Biochemist: A tryptophan sits amid the helical site on our target, the Smg homolog from Gammaproteobacteria.

The target sequence is: MYTVEEYRKIDTAGQGFLMFLEQINVLDATTREMVIDRVMDLDAASISLEDLKWVVLMVLFNVPGKETAYAQMEDLIFDEVDGPLH

The starting 82-residue minibinder is: SEIERVLRRLESGARVMLEYARDYAAAARRGEADDPATVALAAFVKSIAERLLREAEDNEDELDPEDYEEIVRKLREALRLL

Here is the predicted structure of the unmutated complex.
Amino acid sequence: MYTVEEYRKIDTAGQGFLMFLEQINVLDATTREMVIDRVMDLDAASISLEDLKWVVLMVLFNVPGKETAYAQMEDLIFDEVDGPLH
Amino acid sequence: SEIERVLRRLESGARVMLEYARDYAAAARRGEADDPATVALAAFVKSIAERLLREAEDNEDELDPEDYEEIVRKLREALRLL
Repeated sequence: MYTVEEYRKIDTAGQGFLMFLEQINVLDATTREMVIDRVMDLDAASISLEDLKWVVLMVLFNVPGKETAYAQMEDLIFDEVDGPLH
Repeated sequence: SEIERVLRRLESGARVMLEYARDYAAAARRGEADDPATVALAAFVKSIAERLLREAEDNEDELDPEDYEEIVRKLREALRLL
């Protein structure tokens, strides 16, 4: 569950995107929390969906054993195919 | 359109990479950026910034000049900090 501050910084679309990534096993509970922690460290008042994709990529890069998830996320960013959120 | 997707990627990527680079530089000045995970992530971010800079340059003729200049400025600043 998101805190009030987290909910304010990650809008509904971003939250839906993180839920989608968890559903398709790109994120798990641990890496999702790492993504949220990284987002909360950013200076911006809120984060766009596009910015969130980059944060996810950076988190997955830095976690041993997440190479398949990283490749899936890289494809989402650079191949720009329509996902559930565009 | 494809150029609109490229612009979104470049704008967002430049912003996020620069923000990370600034955080990294501040941590490095405090002596708090020497652990292997931080070193690896910084190198990764540098490689991404270089890739985005090449993509911006490859698309210069199709991008609005103001957008191009801002994207390149951010990416070069990020690279200078890393």

Structural biologist: Every structure and binding effect we discuss is computed, not measured. The binder lays two helices across that tryptophan, target W54. Each variant is compared with the reference, the best design so far.

Biochemist: On binder helix 1, G13 grazes target W54 and R15 forms a salt bridge with target D51. What is the outcome of G13→K with R15→K?

Structural biologist: Predicted binding is impaired, and no reliable pose emerges. Lysine might crowd the tryptophan or pair less well with the aspartate, but the two mutations cannot be separated.

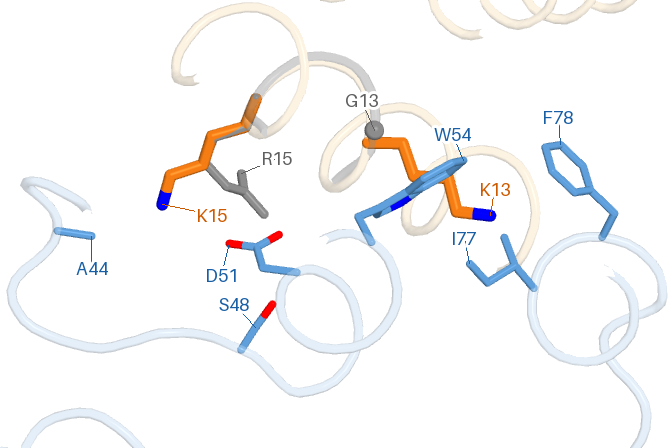
G13→K and R15→K overlaid on the earlier pose, with old side chains gray, new ones orange and target residues, including D51 and W54, blue. Only one of the repeated predictions is pictured each time, with dashes for its possible hydrogen bonds; some don't hold up in repeat predictions, and the text doesn't count them.

Biochemist: On binder helix 2, F44 rests against target L57, M58, F61 and Y70. Would you expect F44→V to help?

Structural biologist: No, it should greatly hinder engagement. The pose is uncertain, but valine probably cannot replace the ring in this hydrophobic patch.

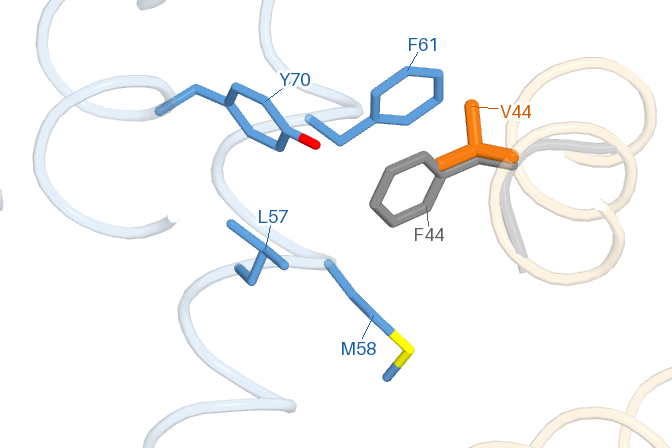
F44→V overlaid on the earlier pose, with target L57, M58, F61 and Y70.

Biochemist: Binder A37, on helix 2, brushes target N62. Does A37→E lose or gain affinity?

Structural biologist: It gains predicted affinity and becomes the reference. Glutamate also only brushes N62, while binder L52 picks up target F78. The local contacts don't explain the gain.

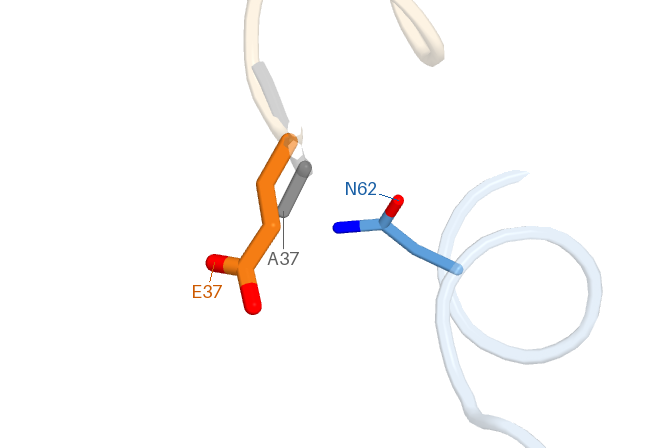
A37→E beside target N62.

Biochemist: Binder D23, on helix 1, lies near target D43. How does D23→S affect the favourability of binding?

Structural biologist: It goes up in the prediction, so the mutation stays. Serine makes no lasting target contact, suggesting that the benefit is relief of repulsion between two negative charges.

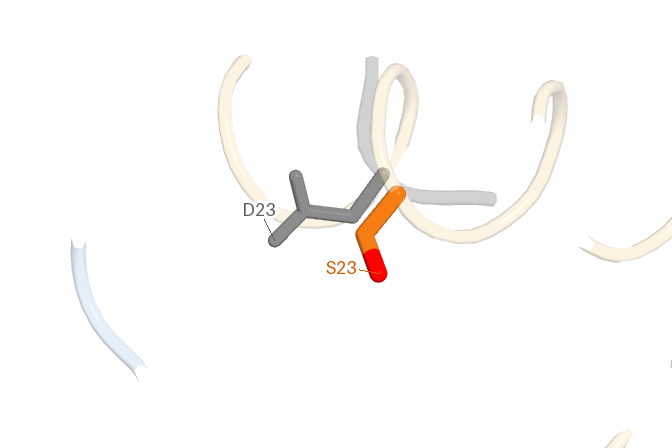
D23→S, with no target residue close enough to draw.

Biochemist: Binder E37 only skims target N62. Does the reversal, E37→A, hurt or help?

Structural biologist: It hurts modelled binding, though alanine skims the same residue. We keep glutamate, whose advantage may involve longer-range electrostatics.

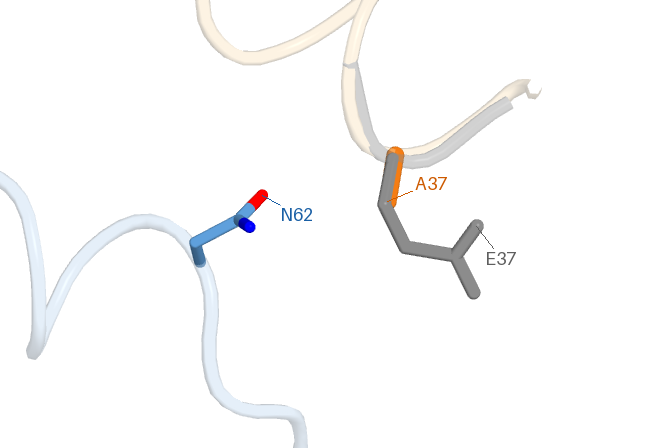
E37→A beside target N62.

Biochemist: Binder I48, on helix 2, leans on target W54. Is I48→M favourable?

Structural biologist: Yes, it is predicted to be, and it joins the reference. Methionine reaches both target W54 and F78, probably because its flexible, unbranched chain fits between aromatic rings. Binder Y20 also gains contact with target L42 and a hydrogen bond to the backbone of target R38.

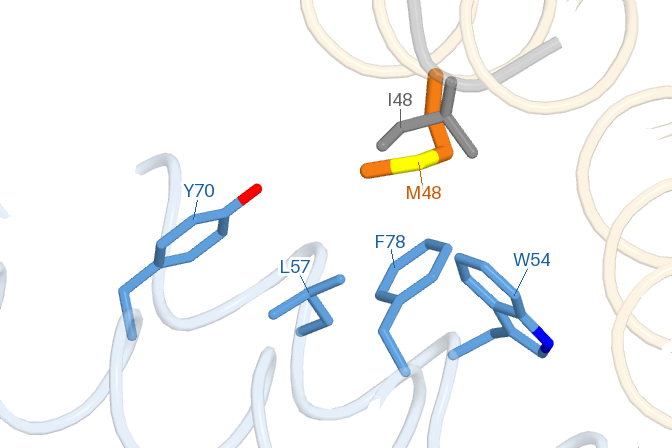
I48→M with target W54, L57, Y70 and F78.

Biochemist: On helix 1, binder E19 touches target L42 and hydrogen-bonds to the backbone of target D43, despite their like charges. What does E19→I do?

Structural biologist: It impairs computed binding. Isoleucine removes the repulsion but loses the hydrogen bond and hardly reaches L42, apparently a poor trade in this reference.

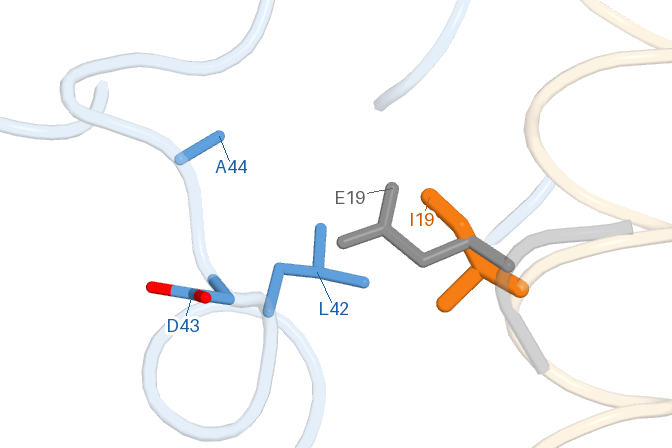
E19→I with target L42, D43 and A44.

Biochemist: On that helix, binder R9 lies against target W54, I77 and F78, hydrogen-bonding to the I77 backbone. Binder Y20 meets target L42, V55, M58 and the R38 backbone. Should R9→W with Y20→L help?

Structural biologist: No, the pair is expected to hinder engagement severely. Tryptophan keeps arginine's packing partners and adds target V81, but leucine retains only M58, and binder E19 leaves target L42. Both hydrogen bonds disappear, which may matter, though neither mutation can be blamed alone.

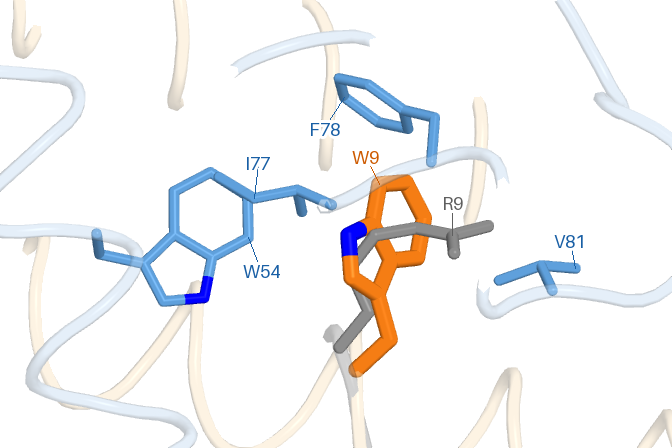
R9→W with target W54, I77, F78 and V81.

Biochemist: Binder F44 still meets target L57, M58, F61 and Y70, now with binder M48 nearby. Does F44→V lose or gain affinity here?

Structural biologist: It loses a great deal of predicted affinity. Valine touches target M58, F61 and N62 but misses L57 and Y70. Binder M48 picks up L57, while it and binder L52 lose target F78, so the disturbance seems to spread.

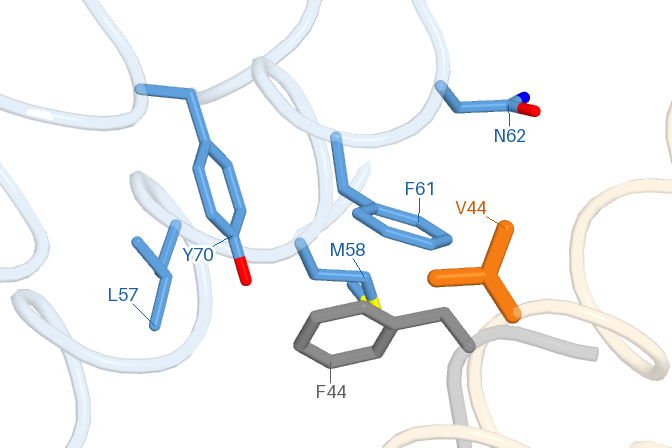
F44→V with target L57, M58, F61, N62 and Y70.

Biochemist: Binder R15 pairs with target D51. How does R15→Q affect the favourability of binding?

Structural biologist: It is predicted to go down. Neutral glutamine finds no stable partner, and binder E55 ends up near the similarly charged target E80. The lost salt bridge is the likeliest cause.

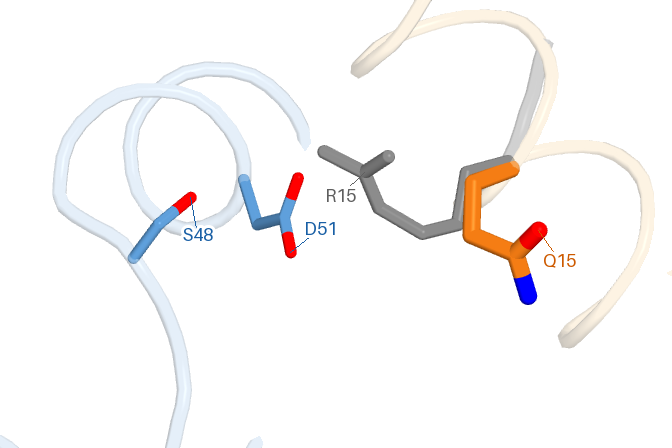
R15→Q with target S48 and D51.

Biochemist: Binder M17, on helix 1, contacts target W54. Does M17→F hurt or help?

Structural biologist: Neither, by prediction, so the reference stands. The ring touches target W54 and M58. Binder R8, R9 and E19 add contacts with target E50, W54 and D43 respectively, but binder Y20 loses target R38 and L42. These changes may cancel.

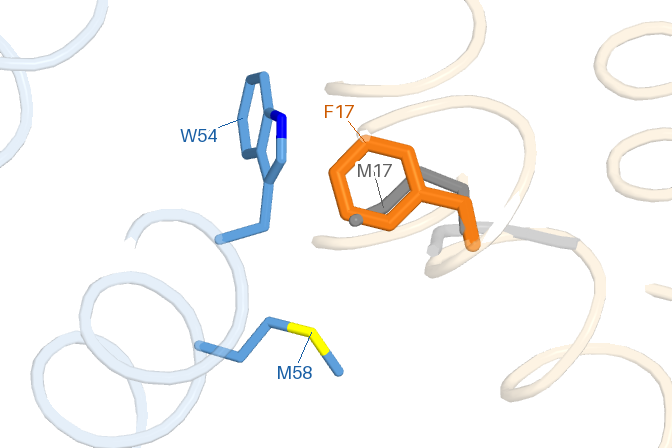
M17→F with target W54 and M58.

Biochemist: What is the outcome of F44→A, where the binder's ring meets target L57, M58, F61 and Y70?

Structural biologist: Modelled binding is impaired. Alanine keeps only M58 and F61. Despite some new contacts, including binder S47 with target F61, binder V16 loses target W54, and binder M48 and L52 lose target F78. The neighbours seem unable to compensate for the ring.

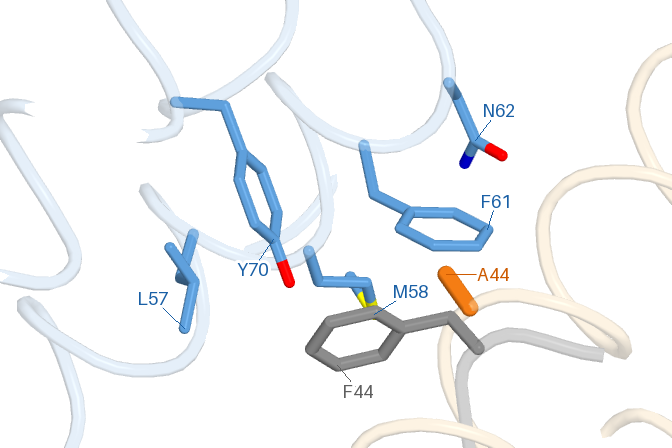
F44→A with target L57, M58, F61, N62 and Y70.

Biochemist: Would you expect F44→K to help in that same hydrophobic patch?

Structural biologist: No, it should hinder engagement. Lysine touches target F61, hydrogen-bonds to target Y70 and forms a salt bridge with target E74, but gives up L57 and M58. Binder R9 and Y20 also lose contacts. The polar gains apparently cannot replace aromatic packing.

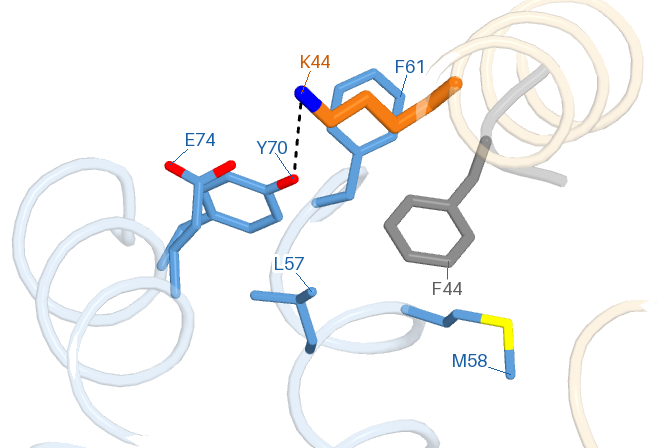
F44→K with target L57, M58, F61, Y70 and E74.

Biochemist: Binder A43, on helix 2, has no regular target partner. Does A43→R lose or gain affinity?

Structural biologist: Neither gain nor loss is predicted, and alanine stays. Arginine finds no partner either, probably because this position faces away from the interface.

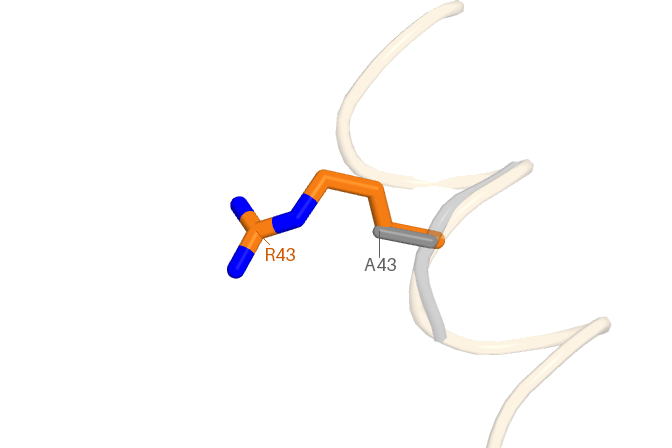
A43→R, with no target residue close enough to draw.

Biochemist: How does F44→M, again facing target L57, M58, F61 and Y70, affect the favourability of binding?

Structural biologist: It falls sharply in the prediction. Methionine keeps all but L57, while binder R9 loses its packing against target W54 and binder Y20 loses target R38 and L42. The ring's shape probably matters beyond hydrophobicity, though the contacts don't explain why methionine and valine fare worse than alanine.

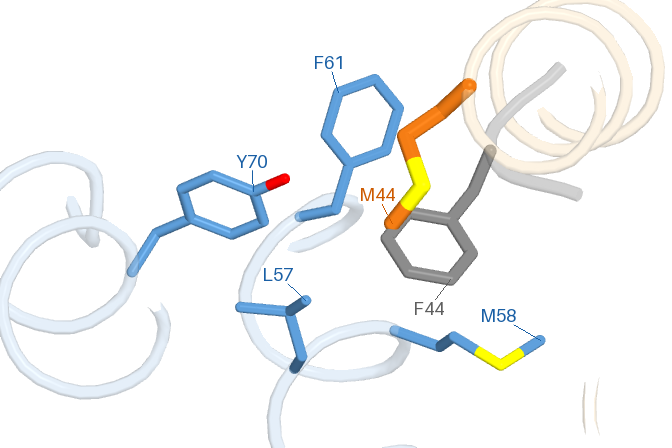
F44→M with target L57, M58, F61 and Y70.

Biochemist: Binder M17 touches target W54, and binder E19 meets target L42 and the D43 backbone. Is M17→F together with E19→I favourable?

Structural biologist: Yes, predicted binding improves, and this becomes the reference. F17 spans target W54 and M58, while I19 now nestles against target L42 and D43. Binder V45 gains target M58 and binder E37 gains a backbone hydrogen bond with target N62, although binder Y20 loses target R38 and L42.

Separately, M17→F is neutral and E19→I unfavourable, so the benefit belongs to the combination. Perhaps the ring seats the helix so that isoleucine can pack.

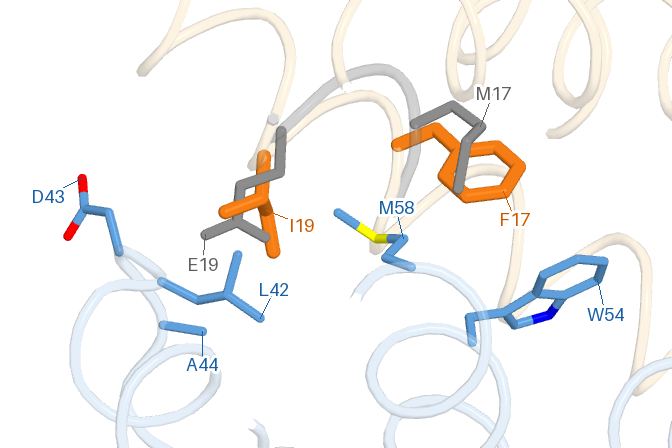
M17→F and E19→I with target L42, D43, W54 and M58.

Biochemist: Which design is best overall?

Structural biologist: The one carrying M17→F, E19→I, D23→S, A37→E and I48→M. It is predicted to bind far better than the start, with a confidently modelled interface.

Its sequence is: SEIERVLRRLESGARVFLIYARSYAAAARRGEADDPETVALAAFVKSMAERLLREAEDNEDELDPEDYEEIVRKLREALRLL

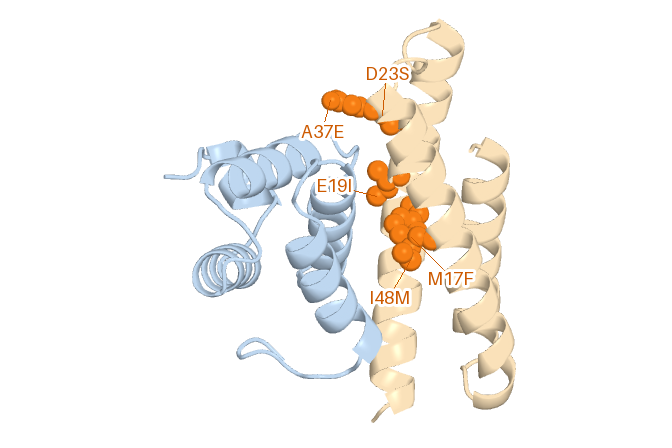
The final complex, with the target pale blue, the binder pale orange and side chains that differ from the start as orange spheres.

Biochemist: What does this target want from a binder?

Structural biologist: The predictions favour a hydrophobic core around target W54, M58, F61 and F78. On the binder, that means phenylalanine at 44, flexible methionine at 48, and phenylalanine at 17 paired with isoleucine at 19. At the rim, they favour arginine at 15 for target D51, neutral serine at 23 near target D43, and glutamate at 37. Binder R9 and Y20 seem worth keeping, though their evidence is joint.

They disfavour replacing the binder's ring at 44 with a small, aliphatic or charged side chain, removing the charge at 15, pairing lysines at 13 and 15, and introducing isoleucine at 19 without phenylalanine at 17.